Substitutions in a minibinder against a DUF4440 protein

The target is a DUF4440 domain-containing protein from Bacillales.

Target sequence: MNFERTHDAFIKDWQEAMHSGDTTKLENMTDDYTVVFYDENVLEPATFTKAEAIAGMRSSAADLKGMKKRFDDRVISMKTETRAVVFYRMHIIHEGRSLAELFTIEHWTEEEGQWLLAAEIQQRVR

Starting binder sequence: MEDEIKLAMVIFDPIEDAKYFIVKYKGKVFLVTLDKNGEVEAEPQELKNMENVDKYAEIMRESLDGYEILKKLLSDEELESFVKALEKQ

Predicted complex (target, then binder):
Amino acid sequence: MNFERTHDAFIKDWQEAMHSGDTTKLENMTDDYTVVFYDENVLEPATFTKAEAIAGMRSSAADLKGMKKRFDDRVISMKTETRAVVFYRMHIIHEGRSLAELFTIEHWTEEEGQWLLAAEIQQRVR
Amino acid sequence: MEDEIKLAMVIFDPIEDAKYFIVKYKGKVFLVTLDKNGEVEAEPQELKNMENVDKYAEIMRESLDGYEILKKLLSDEELESFVKALEKQ
Repeated sequence: MNFERTHDAFIKDWQEAMHSGDTTKLENMTDDYTVVFYDENVLEPATFTKAEAIAGMRSSAADLKGMKKRFDDRVISMKTETRAVVFYRMHIIHEGRSLAELFTIEHWTEEEGQWLLAAEIQQRVR
Repeated sequence: MEDEIKLAMVIFDPIEDAKYFIVKYKGKVFLVTLDKNGEVEAEPQELKNMENVDKYAEIMRESLDGYEILKKLLSDEELESFVKALEKQ
């Protein structure tokens, strides 16, 4: 399966979630899914378990309902047939203005014919 | 040469033990990835829509020369590979 099409669908699902507030389609994650978050201090990240990350995703979609995410400069690196790493610059857009920008690295793995989020590293830059 | 590199950001990936560098070189912005062995992965990837790179360098404590920061973050071998990868662009 073409991973780029899978990731295009993930981006579309984010926009739907930002509109609806329902993140269910985004929650296809490995059992050990982990988020690493760097605020403007790159030396001491916050780390979130899968359950914490899902709760944060749900809160984000609810709190930002009606805003948009813009994904710029996406780079997809296929590490193996079943592993991919994606980089992009993500903006939170409200009324045509970028309120926040986060550089994001996603790890993806294919299990039993389905691509799952395995990890996310974010660096807030604004 | 060394004065032509401006480091805008480095992101540490503690899961894969990798580093993602965003650098300005000769008017273009690149993503350069070092794997867990310190080797440049594939080739630098141009980020064509990234504006205000100097602003991000200021976030990184930015008054420093980007090459001097790279020297502090990388071994001599890693730095040589890093620079060679950029020079091919």

All structures and effects described here are computed predictions, not measurements.

The first variant combines D13E, Y20K and L31R. By the model's reckoning, it is a far weaker binder than its parent, the starting design. In the parent, D13 hydrogen-bonds to target H107, Y20 rests on target I105, and L31 lies against target V75 and F87. The variant has no reliable pose, but placing positive charges on these nonpolar surfaces is a plausible cause.

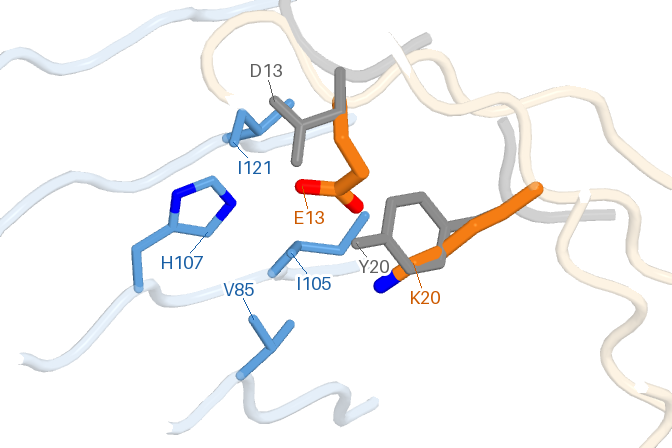
D13E and Y20K on the parent's pose near target V85, I105, H107 and I121, with old side chains gray, new ones orange and target residues blue. The close-ups each come from a single predicted structure, whose polar contacts are dashed; the text counts only contacts that most of the models share.

Once K19R, N49E and V83L are made, the binder is expected to grip more loosely. Positions 19 and 83 make no lasting target contact, while loop residue 49 gives up its hydrogen bonds to target D73 and R89. The binder shifts, and its F12 loses a backbone hydrogen bond to target Y38. No single substitution can be blamed.

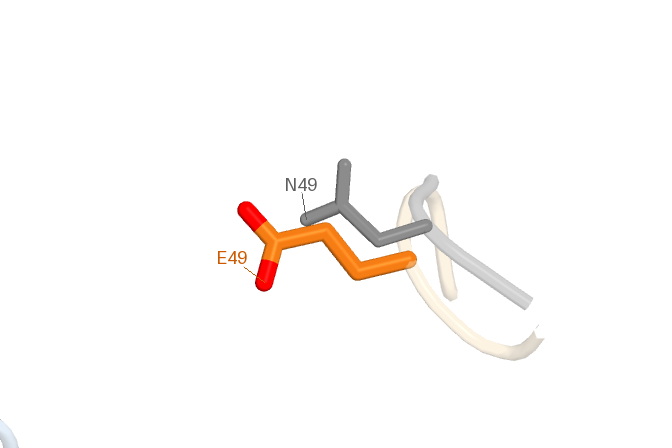
N49E, with the parent laid onto the variant's pose and no target residue close enough to draw.

For P14F with L47P, the prediction is that binding deteriorates sharply. The parent's P14 sits on target V36, and its L47 on target D73 and F87. No dependable pose emerges, perhaps because removing one proline and adding another reshapes both contact loops.

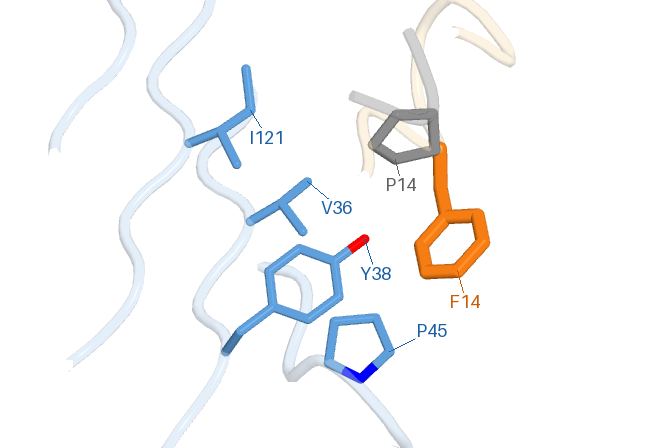
P14F beside target V36, Y38, P45 and I121.

The binder is next altered by N49E, M50I and I69D, and its modelled grip stays about the same. Here E49 keeps the backbone hydrogen bonds to target D73 and R89, although its charge lies near acidic target D72 and D73. I50 still touches target R89 but lacks methionine's contact with target F103 and its backbone bond to target D73. Position 69, in the second helix, makes no stable contact.

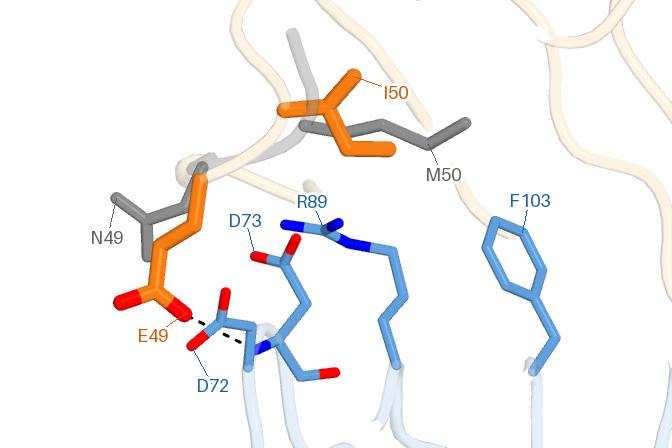
N49E and M50I with target D72, D73, R89 and F103.

Together, V10A, L31W and K48R push predicted binding downward. A10 only grazes target Q123. On the third strand, W31 retains leucine's contacts with target V75 and F87 and reaches target I105, but R48 loses the backbone bond to target D73, and binder I22 parts from target F103. The bulky ring may displace its neighbours, though the change at 48 could equally be responsible.

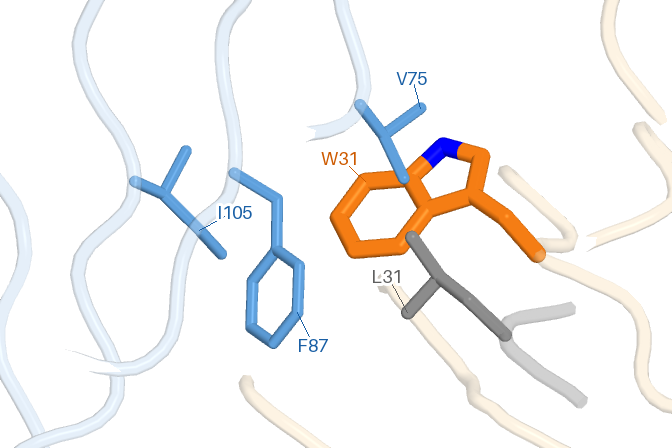
L31W against target V75, F87 and I105.

When E16K, I22L and Y56F are introduced, computed binding declines steeply. In the parent, E16 forms a salt bridge with target R83, I22 lies on target F87 and F103, and Y56 hydrogen-bonds to target E101. With no credible pose to inspect, the charge reversal and the missing hydroxyl are only suspects.

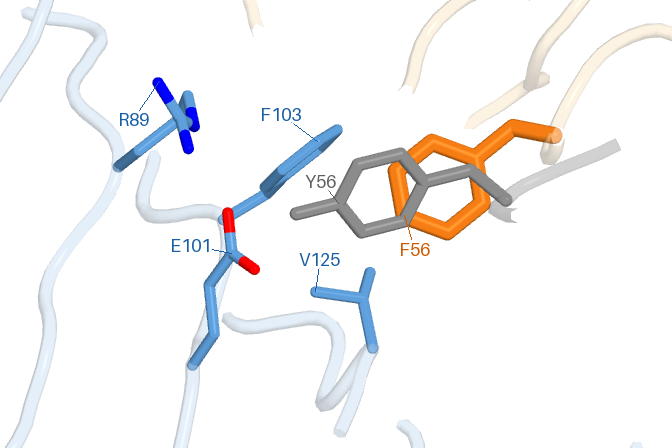
Y56F among target R89, E101, F103 and V125.

The variant with just N49E and I69D is, by the model's estimate, as good a binder as the parent. E49 again holds target D73 and R89 through backbone bonds, and D69 makes no lasting contact. Since the outcome is similar with or without M50I, either hydrophobic side chain seems to serve at 50.

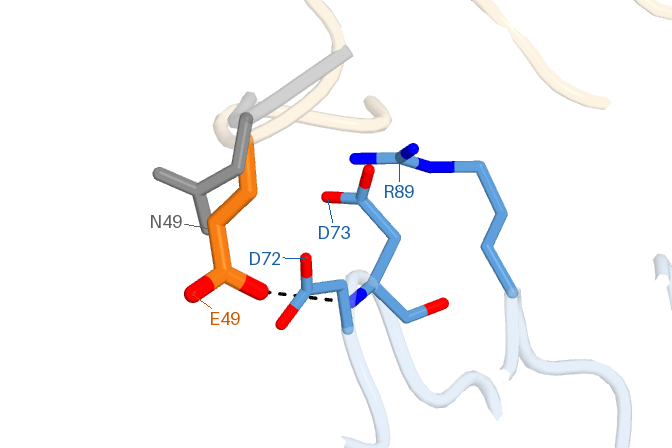
N49E beside target D72, D73 and R89.

With L47N and M50D in place, the binder is expected to hold the target far more loosely, and its pose is uncertain. The parent's L47 and M50 cover target F87 and F103, respectively. Polar replacements probably suit those rings poorly, and D50 would also bring negative charge near target D73.

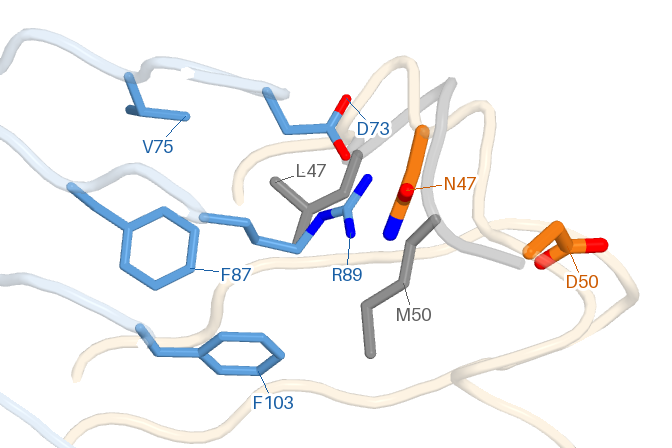
L47N and M50D on the parent's pose, with target D73, V75, F87, R89 and F103.

For L34I, A42G and N49E, the forecast is that binding improves, and this variant becomes the parent. Neither strand position 34 nor loop position 42 engages the target, and E49 makes the same contacts as in the variants that left binding unchanged. The contacts do not explain the gain, which may be an indirect effect on the binder's shape.

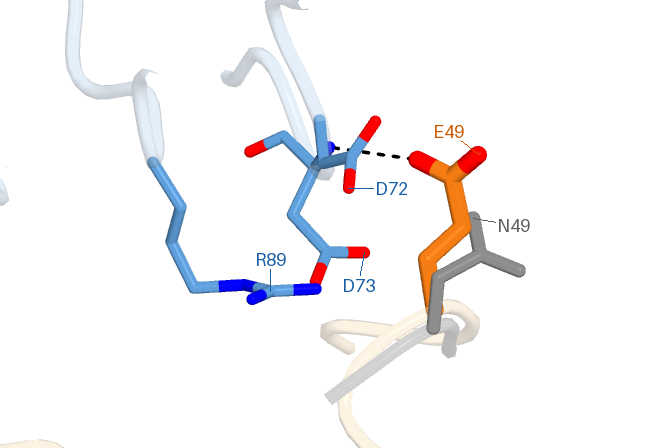
N49E with target D72, D73 and R89.

The new parent is altered by I11M, E16R and E49S, leaving its modelled grip much as it was. On the first strand, M11 keeps isoleucine's contacts with target F103, I105 and Q123 and adds target I121. R16 gives up the salt bridge to target R83, lying on target V85 and H107 near the like charge of target K79. S49 preserves the backbone bonds without an acidic side chain. Gains and losses may cancel, but the salt bridge appears dispensable here.

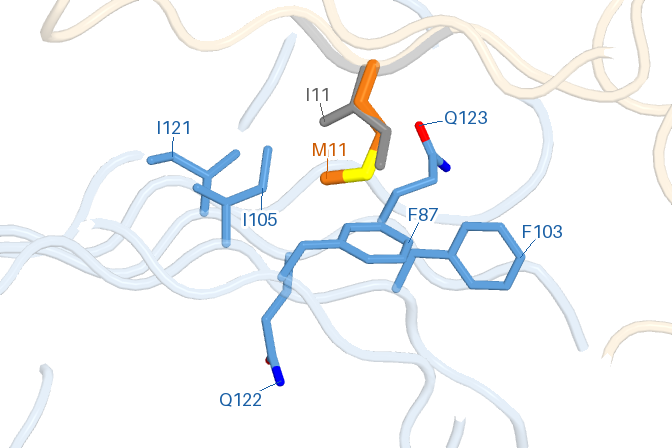
I11M among target F87, F103, I105, I121, Q122 and Q123.

D13E, Q45N and Y56I drive predicted binding far downward. E13 still hydrogen-bonds to target H107, and N45 still touches target V75. In the first helix, however, I56 retains only target V125, losing tyrosine's hydrogen bond to target E101 and its packing on target F103. That loss is the likeliest cause, although it is not isolated.

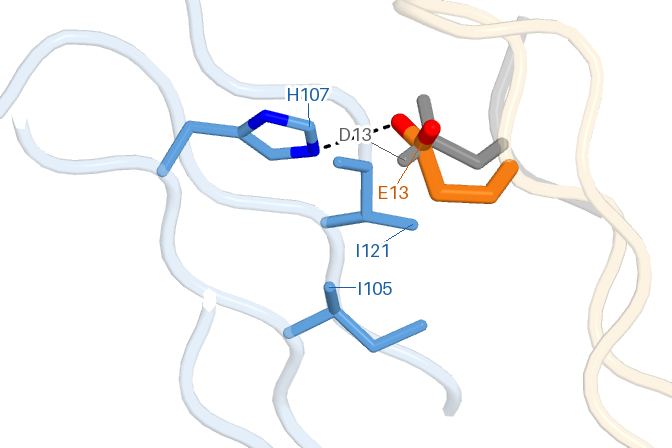
D13E near target I105, H107 and I121.

When I22A and I59Y enter the parent, computed binding holds steady. A22 leaves target F87 and scarcely reaches target F103, while helix residue Y59 trades contact with target V125 for a light brush against target E40 and N41. The contacts do not show why this costs so little, but neither isoleucine seems essential.

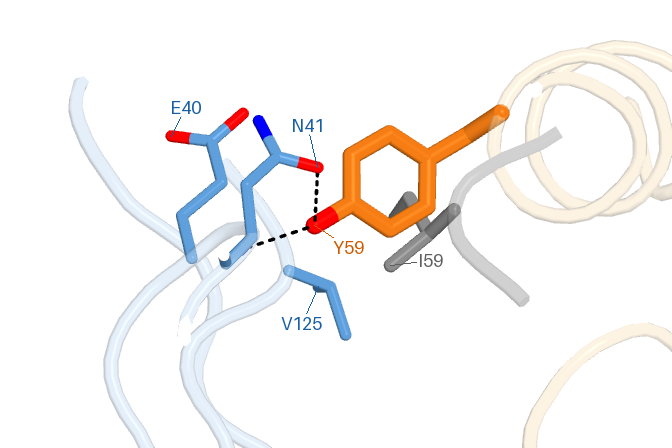
I59Y with target E40, N41 and V125.

The model rates the M50I, E62L and I69D variant a stronger binder, and it becomes the parent. I50 again keeps only its contact with target R89, and positions 62 and 69 make no stable contact. Nearby, binder Y56 gains a hydrogen bond to target R89 and binder M60 meets target Q123, suggesting that the first helix settles more closely. M50I and I69D brought no gain earlier, but the parent was different then, so E62L cannot take sole credit.

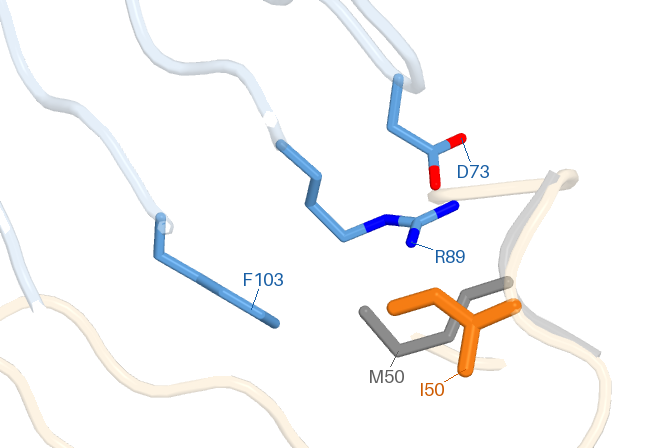
M50I beside target D73, R89 and F103.

Once M9F and Y56E are made, the expected grip is much looser. F9 keeps methionine's contacts with target F103 and Q123 and adds target V125. E56 loses tyrosine's packing and its hydrogen bonds to target R89 and E101, and sets a negative charge beside the latter. This probably accounts for much of the decline.

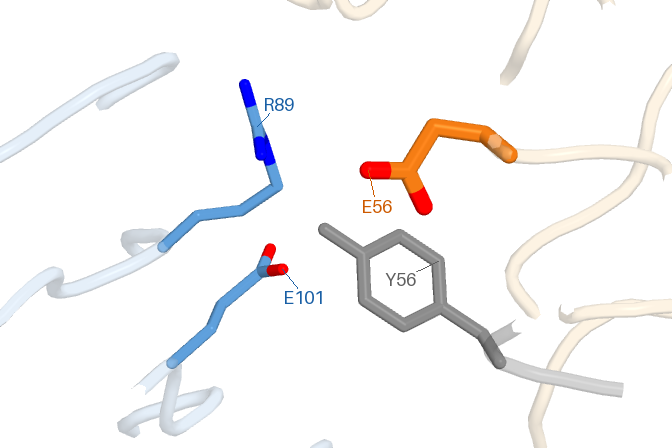
Y56E near target R89 and E101, with the parent laid onto the variant's pose.

The prediction for M9V, I22R and L47R is that binding deteriorates greatly, with no trustworthy pose. In the parent, all three positions pack on target F87 or F103. Since alanine was tolerated at 22, forcing large, charged side chains onto this aromatic patch seems a likelier problem than losing the isoleucine.

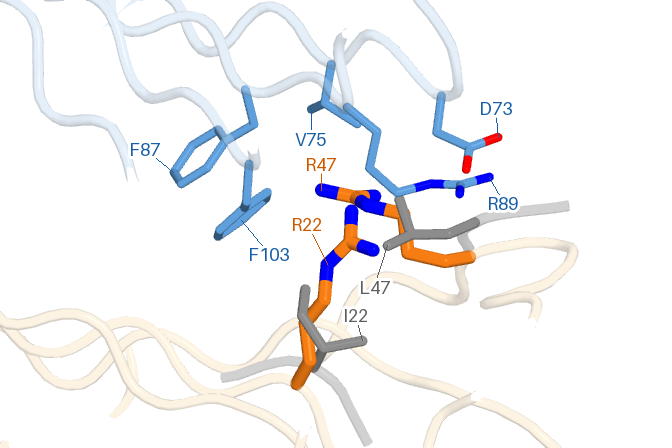
I22R and L47R with target D73, V75, F87, R89 and F103.

F12K and K55Q leave the modelled grip about as it was. K12 keeps the hydrogen bond to target Y38, which uses the backbone and so need not depend on the side chain. Helix position 55 merely skims the target, at E101 before and R126 after.

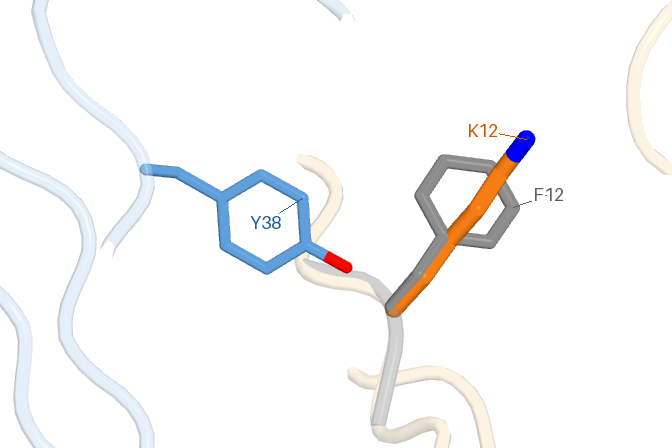
F12K beside target Y38.

L64P and V83L push predicted binding upward, and both are kept. Neither loop position 64 nor position 83 in the third helix has a lasting target contact, before or after. Proline may stiffen the loop and leucine generally favors a helix more than valine does, but V83L also appeared in a weaker variant, and the contacts leave the gain unexplained.

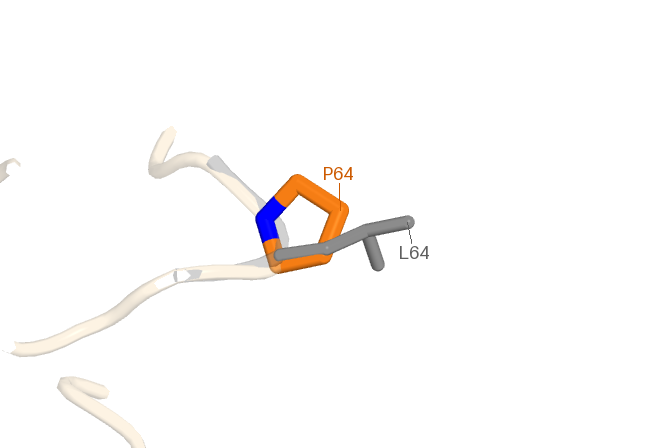
L64P, with no target residue close enough to draw.

This last variant is the best design overall, carrying L34I, A42G, N49E, M50I, E62L, L64P, I69D and V83L. It has a confidently modelled interface and is predicted to bind far better than the starting design.

Final binder sequence: MEDEIKLAMVIFDPIEDAKYFIVKYKGKVFLVTIDKNGEVEGEPQELKEIENVDKYAEIMRLSPDGYEDLKKLLSDEELESFLKALEKQ

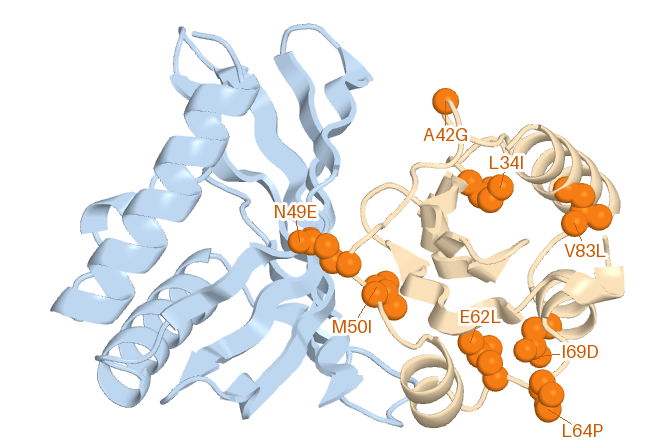
The final complex, with the target pale blue, the binder pale orange and side chains that differ from the start as orange spheres.

The predictions favor a binder that covers the target's nonpolar strand surface, especially V75, F87, F103 and I105, with hydrophobic side chains at binder positions 9, 11, 20, 31 and 47, and methionine or isoleucine at 50. They favor tyrosine at 56, whose ring packs on target F103 and V125 while the residue hydrogen-bonds to target R89 and E101. Every variant that replaces it fares far worse, though always with other substitutions present. The favored designs also keep binder D13 bonded to target H107, and P14 and I15 against target V36.

Backbone hydrogen bonds from binder 12 to target Y38, and from binder 48 and 49 to target D73, complete the interface, with latitude in the side chains at 12 and 49. The predictions argue against introducing charge over the hydrophobic patch, or changing which contact loops carry proline. The gains all come from variants that preserve the central contacts and include substitutions at positions that do not touch the target.